# Fitting a helical minibinder to a Butyrivibrio WXG100 protein

A lone tryptophan sits in the turn between the long helices of this target, a WXG100 family type VII secretion target from unclassified Butyrivibrio. It marks one end of an elongated site, the docking surface for an 86-residue minibinder. All structures and binding effects here were computed, not measured.

Target sequence: MKFNYQQTMQQAQNLEQLASDLRSKTKPAIGGVKDNLNAAWTGDSGKAFIRFLGEVESDMDAKAKYLKNVSDYLKKTAKKIKQAEEAAKRSAAGIS

Starting binder: MEEDKKERVRKSVKKLYDELESIEERIEKLIEEYGIDPESLSDDEIIAILRKVLKDFGHKDFKKKIKKILEKIEEDLKKDKEKKKE

That tryptophan, W41, initially touched the binder's M1. Binder helix 1 ran along the target from A40 to Q11, helix 2 met target K63, Y66, V70 and L74, and helix 3 covered target F49, F52 and V56. A script chose mutations in the binder, and each candidate was compared with its parent, the best design up to that point.

## F57Y

With F57Y, the binder's predicted affinity fell sharply. In the parent, F57 on helix 2 rested against target M60 and K63, whereas the candidate could not be placed reliably. Tyrosine adds only a hydroxyl, so this spot may lack room or a hydrogen-bond partner for it.

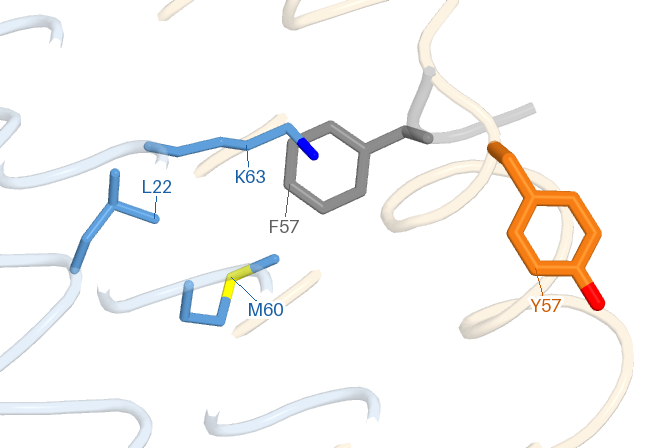
F57Y beside target L22, M60 and K63, with the old side chain in gray, the new one in orange and target residues in blue. Only one of the repeated predictions is pictured each time, with dashes for its possible hydrogen bonds; the discussion ignores those that don't recur across predictions.

## I27D/Y34R/P38L

Predicted affinity after I27D/Y34R/P38L was greatly reduced. Binder Y34 had lain against target Q11 and hydrogen-bonded to its backbone, I27 had grazed target L18, and P38 had no steady contact. No dependable pose emerged. A charge beside a leucine and the loss of the aromatic ring are both plausible costs.

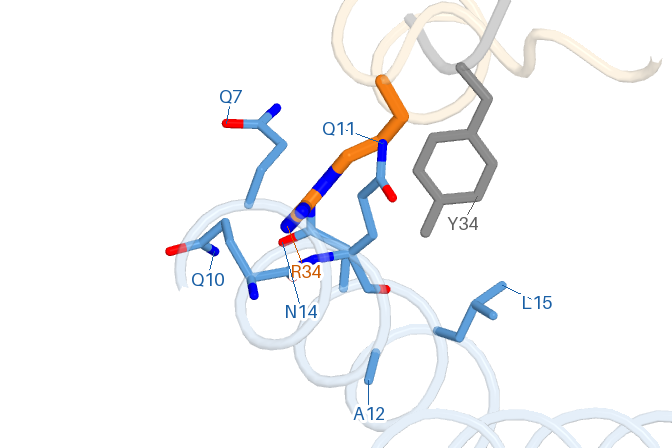
Y34R, laid onto the parent's pose, near target Q11, N14 and L15.

## M1Y

Given M1Y, the binder was expected to bind much worse. Its N-terminal methionine had nestled against target A40 and W41, while tyrosine found no lasting contact. A flexible chain may have fitted that turn more easily than a rigid ring, though this hardly explains so large a drop.

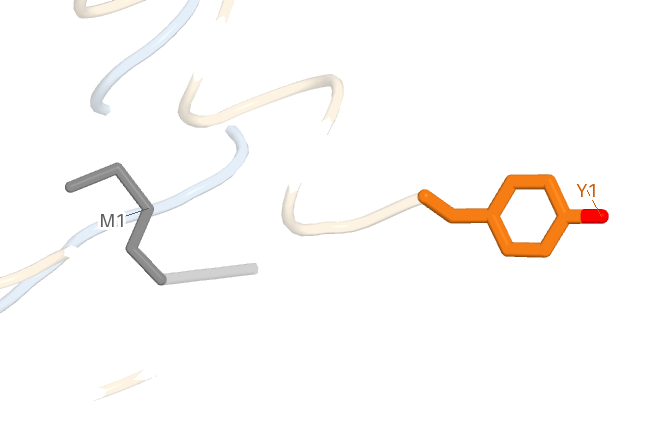
M1Y, with the parent laid onto the new pose and no target residue close enough to draw.

## R8W/I49L/F57I

For R8W/I49L/F57I, the modelled interface bound far worse. Binder R8 had made a backbone hydrogen bond to target N36, I49 had met target Y66 and V70, and F57 had met target M60 and K63. The candidate's placement was uncertain, so the bulky tryptophan cannot be separated from the two reshaped side chains on helix 2.

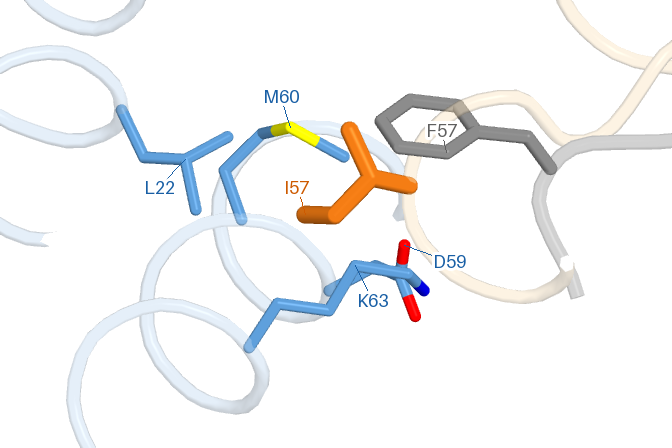
F57I, laid onto the parent's pose, with target L22, D59, M60 and K63.

## L16H/Y34F/D43E

Computed binding after L16H/Y34F/D43E was much weaker. Binder L16 had occupied a hydrophobic patch of target A29, I30 and V33, probably a poor home for polar histidine. Y34F also removed a hydroxyl near target Q11, which binder D43 had only brushed. Without a trustworthy pose, the cause stayed open.

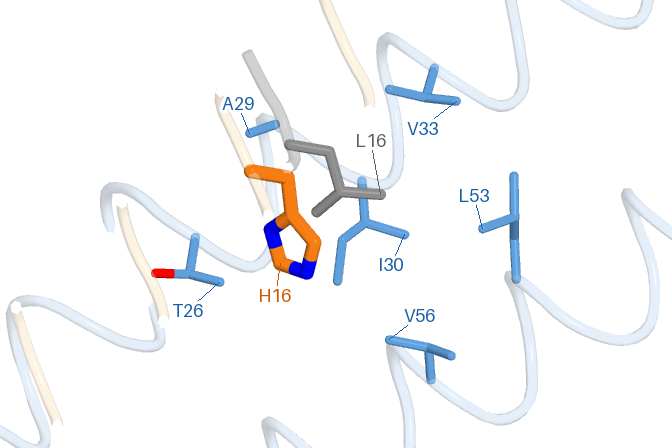
L16H among target T26, A29, I30 and V33.

## L20W

Owing to L20W, the modelled complex weakened greatly. Binder L20 had only skimmed target T26 and M60. Tryptophan reached target V56, but the binder shifted. Its E19 gained a hydrogen bond to target T26, while M1, R8 and S12 lost contacts with target A40, N36 and V33, respectively. The large ring seems to have pushed helix 1 out of position.

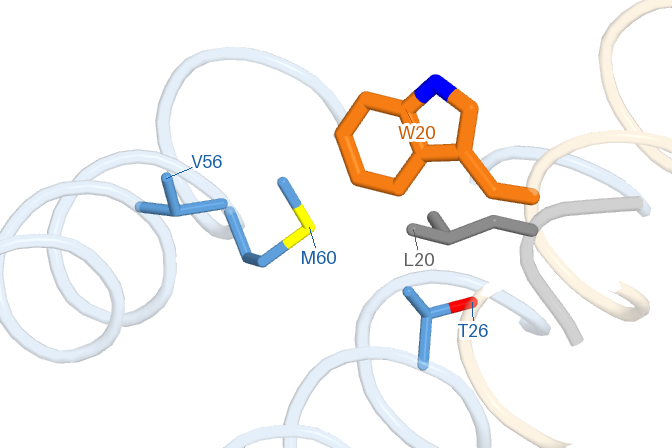
L20W with target T26, V56 and M60.

## M1T/I23P/V53R

With M1T/I23P/V53R, predicted affinity dropped steeply. Binder M1 had touched the target's turn, I23 had met target L22, and V53 had met target K63. No convincing pose remained. Proline could have disrupted helix 1, and arginine could have been repelled by the target lysine.

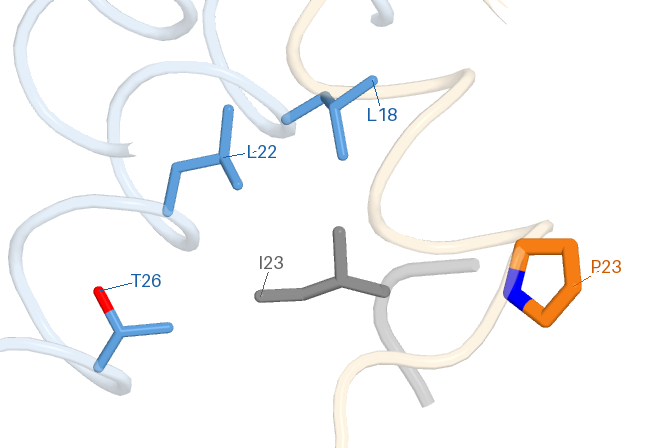
I23P, laid onto the parent's pose, near target L18, L22 and T26.

## E39R/S40D/F62L

Computed affinity after E39R/S40D/F62L was much lower. Binder F62 had spanned target F52, V56 and D59. In the binder's loop, S40 had hydrogen-bonded to target Q11, and E39 had hardly reached the target. The candidate had no reliable docking position, perhaps because leucine covers less surface or because the loop's charges changed.

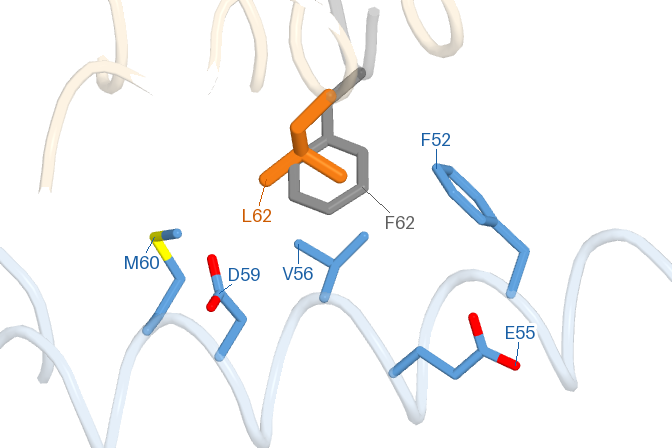
F62L with target F52, V56, D59 and M60.

## E33K/S40T/D43I

Given E33K/S40T/D43I, the binder was predicted to bind worse. T40 kept the hydrogen bond to target Q11 and added packing against target Q7 and Q11, while binder positions 33 and 43 stayed at the fringe. Binder M1 lost target A40, and R26 moved clear of the like-charged target K25. These mixed changes do not explain the decline.

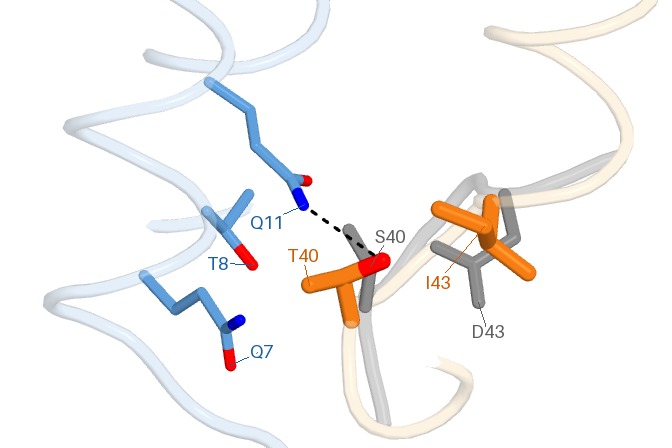
S40T and D43I near target Q7, T8 and Q11.

## I23G/R26Q/L30M

The I23G/R26Q/L30M interface was computed to bind far worse. Binder I23 had covered target L22, R26 had formed a salt bridge with target D21, and L30 had lightly touched target N14, L15 and L18. The new pose was unresolved. Glycine removes packing and favors helices poorly, and glutamine cannot form a salt bridge, so either may have contributed.

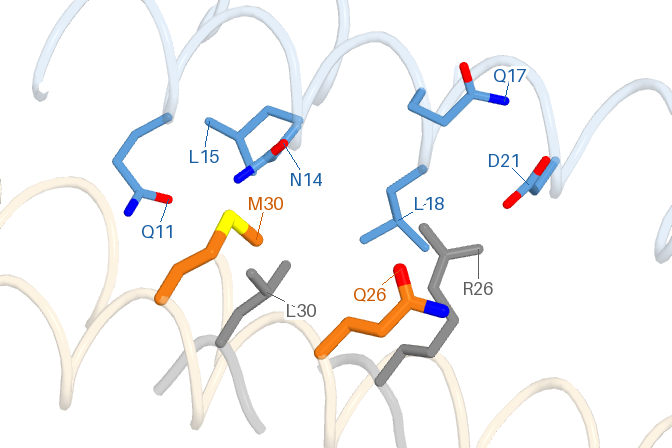
L30M and R26Q with target N14, L15, L18 and D21.

## S40A

Predicted binding after S40A was about the same, and the parent was kept. Alanine gave up serine's hydrogen bond to target Q11 and leaned on target Q7. Binder L30 gained contact with target N14, and binder D37 hydrogen-bonded to target N4. The serine's bond therefore looked replaceable.

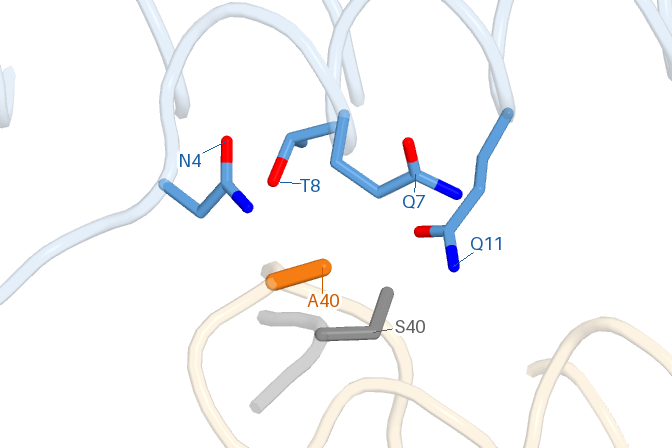
S40A near target N4, Q7, T8 and Q11.

## F57M

Owing to F57M, the modelled complex strengthened, and this candidate became the parent. Methionine kept the contact with target K63 but not with M60. Binder L30 settled against target N14, while R26 left target L18 and its unfavorable proximity to target K25. Since tyrosine fared badly here, as did the candidate carrying isoleucine, a flexible, unbranched chain may let the helices seat better.

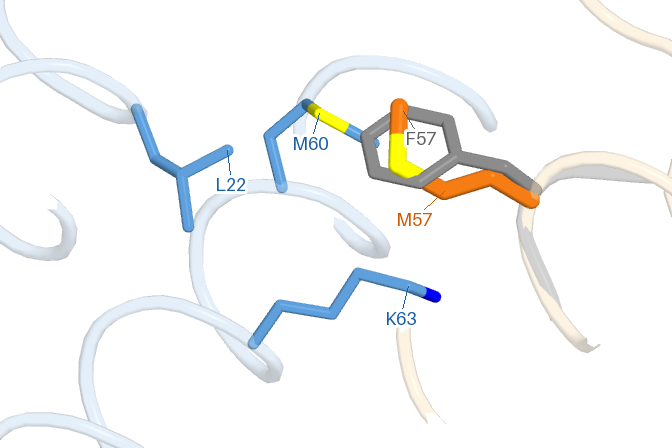
F57M beside target L22, M60 and K63.

## L16I/I49G/V53A

With L16I/I49G/V53A, predicted affinity fell far below that of the F57M parent. Binder I16 kept target I30 and V33 but traded A29 for L53. G49 replaced packing on target Y66 and V70 with a backbone hydrogen bond to Y66, and A53 kept target Y66 but lost K63. The binder moved, and its R8 and S12 lost their hydrogen bonds to target N36. Shrinking two side chains on helix 2 may have removed support for the pose.

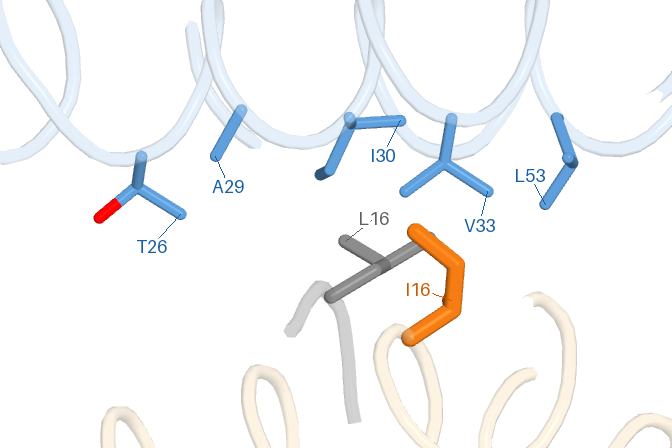
L16I among target A29, I30, V33 and L53.

## R8L/I46Y/K60Y

Modelled affinity after R8L/I46Y/K60Y was sharply reduced. Binder L8 retained the backbone hydrogen bond to target N36. Y46 kept target L74 but exchanged Q11 and L15 for F3, T77 and I81. Y60 lay against target M60 and K63, giving up lysine's salt bridge to target D59. Binder E19, L30 and S40 also lost contacts, and the new aromatic packing apparently did not compensate.

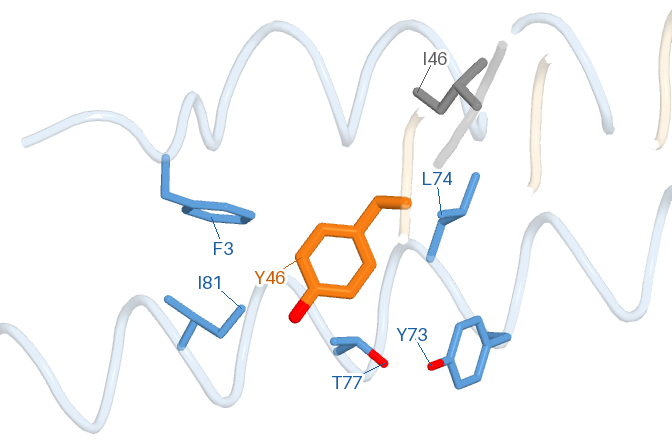
I46Y, with the parent laid onto the new pose, near target F3, L74, T77 and I81.

## V9L

Given V9L, the binder was expected to bind much as before, and the mutation was not kept. Leucine held valine's contacts with target N36 and L37 and extended to A40 and W41. Binder K5 gained target A39, while S40 lost its hydrogen bond to target Q11. There seemed to be room for a larger side chain, but little net reward.

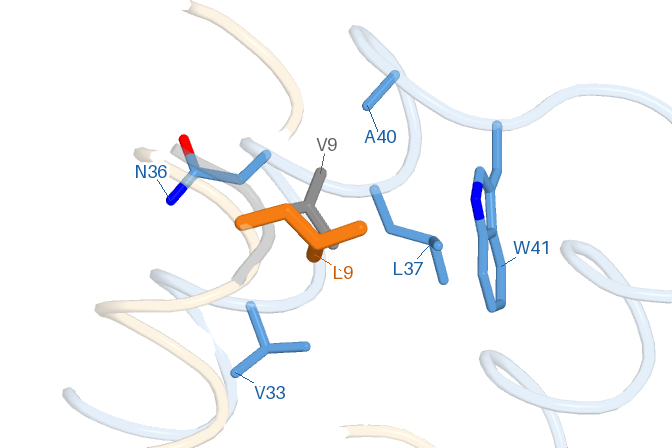
V9L with target N36, L37, A40 and W41.

## R8K/I69K/I73V

For R8K/I69K/I73V, the predicted interface bound better, and all three mutations joined F57M in the parent. Binder K8 preserved the backbone hydrogen bond to target N36. Where I69 had touched target F49, K69 lay across both F49 and F52, as lysine's long hydrocarbon stem allows. I73 had lacked a steady partner, but V73 met target L37, T42 and S45.

Binder I66 also gained target F49. The binder's loop at positions 37 to 41 shed contacts, and S42 replaced S40 in bonding to target Q11. Closer seating of helix 3 may explain the gain, though no single mutation can take the credit.

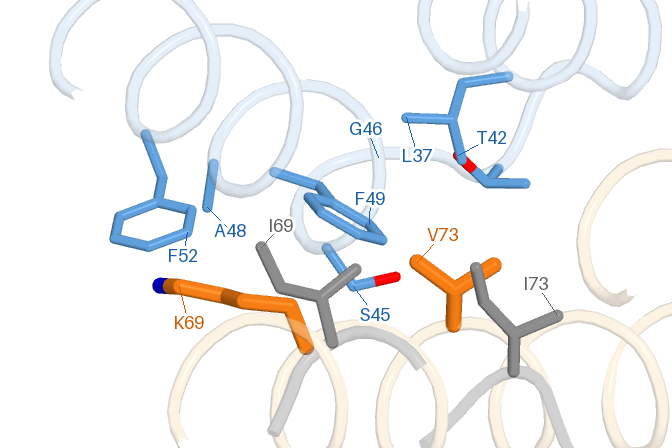
I73V and I69K, with the parent laid onto the new pose, near target L37, T42, S45, F49 and F52.

## L77M

Computed binding after L77M was essentially unchanged, so the parent stayed. Leucine had touched target T42, whereas methionine touched target W41, as did binder D80. Binder K5 lost its packing against target A39. As with V9L, reaching the tryptophan brought no clear benefit.

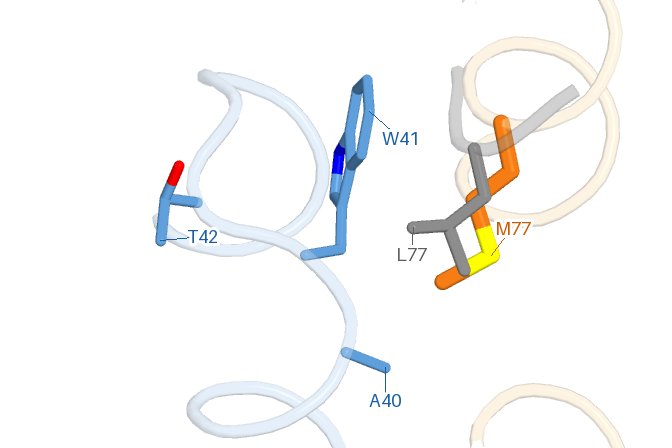
L77M beside target A40, W41 and T42.

## K8M/E19D/S40D

Owing to K8M/E19D/S40D, the predicted complex weakened severely. Binder K8 had bonded to target N36 through its backbone, E19 had rested on target K25, and S40 had only grazed target Q11. The candidate could not be positioned with confidence. The shorter D19 may have fallen short of K25. S40D had now appeared in two poor candidates, but never alone.

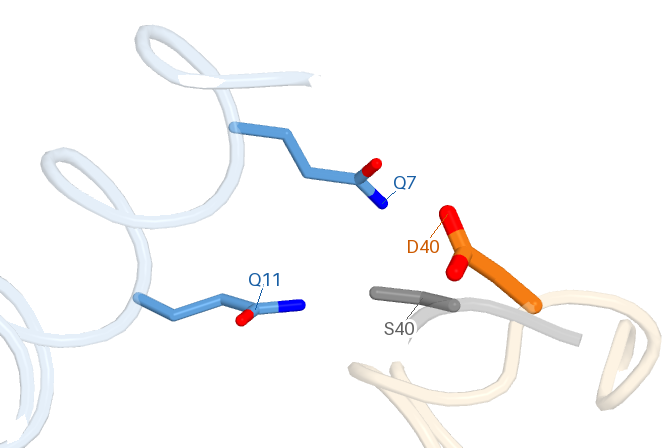
S40D, laid onto the parent's pose, near target Q7 and Q11.

## V9A/L30F/F62M

With V9A/L30F/F62M, computed affinity fell a long way. Binder A9 lost valine's hold on target N36 and L37, and F30 met target Q11 instead of N14 and L18. M62 kept only target D59, losing F52, V56 and M60. The pose shifted, and binder K5, V13 and E19 also lost contacts, consistent with weakened hydrophobic anchoring.

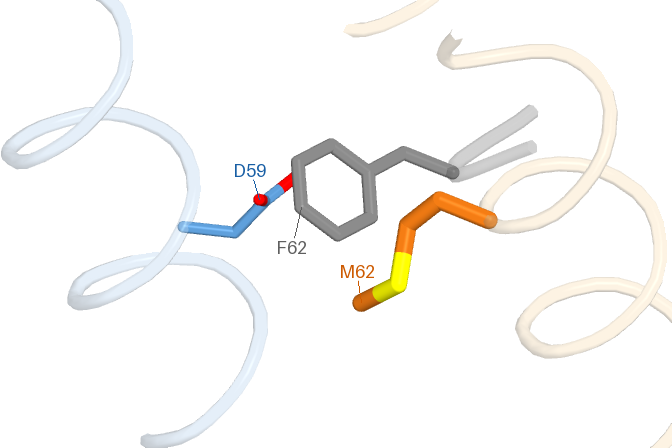
F62M, with the parent laid onto the new pose, beside target D59.

## The final design: R8K/F57M/I69K/I73V

The best design combined F57M with R8K/I69K/I73V. It was predicted to bind far better than the starting binder, with a confidently modelled interface.

Final binder: MEEDKKEKVRKSVKKLYDELESIEERIEKLIEEYGIDPESLSDDEIIAILRKVLKDMGHKDFKKKIKKKLEKVEEDLKKDKEKKKE

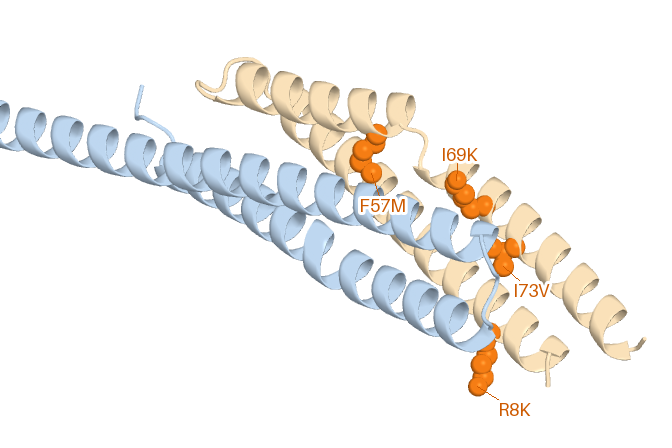
The whole final complex, with the target in pale blue, the binder in pale orange and side chains that differ from the start as orange spheres.

## What this target wants from a binder

The predictions favor a long stripe of medium-sized aliphatic side chains. On binder helix 1, V9, V13, L16, I23, I27 and L30 followed the target from L37 through V33 and L22 to L18. On helix 2, I46, I49, L50 and V53 covered target L15, Y66, V70 and L74. Flexible methionine was the best residue tried at binder position 57, beside target K63.

On helix 3, they favor keeping aromatic F62 against target F52, V56 and M60. Binder I66 and K69 covered target F49 and F52, while the small V73 sat near the turn. Polar contacts completed the fit: binder S12 and the backbone at position 8 bonded to target N36, and S42 and D43 to target Q11. Binder R26, D56 and K60 formed salt bridges with target D21, K63 and D59, respectively.

The clearest things to avoid, each tested alone, are tryptophan at binder position 20 and tyrosine at 1 or 57. Combined mutations also argue, less directly, against putting glycine, alanine, proline or polar residues into the aliphatic stripe, or giving up its flanking salt bridges. Extra contact with target W41 was not enough to raise predicted affinity. The predictions favor side chains that let all three helices lie against the target together.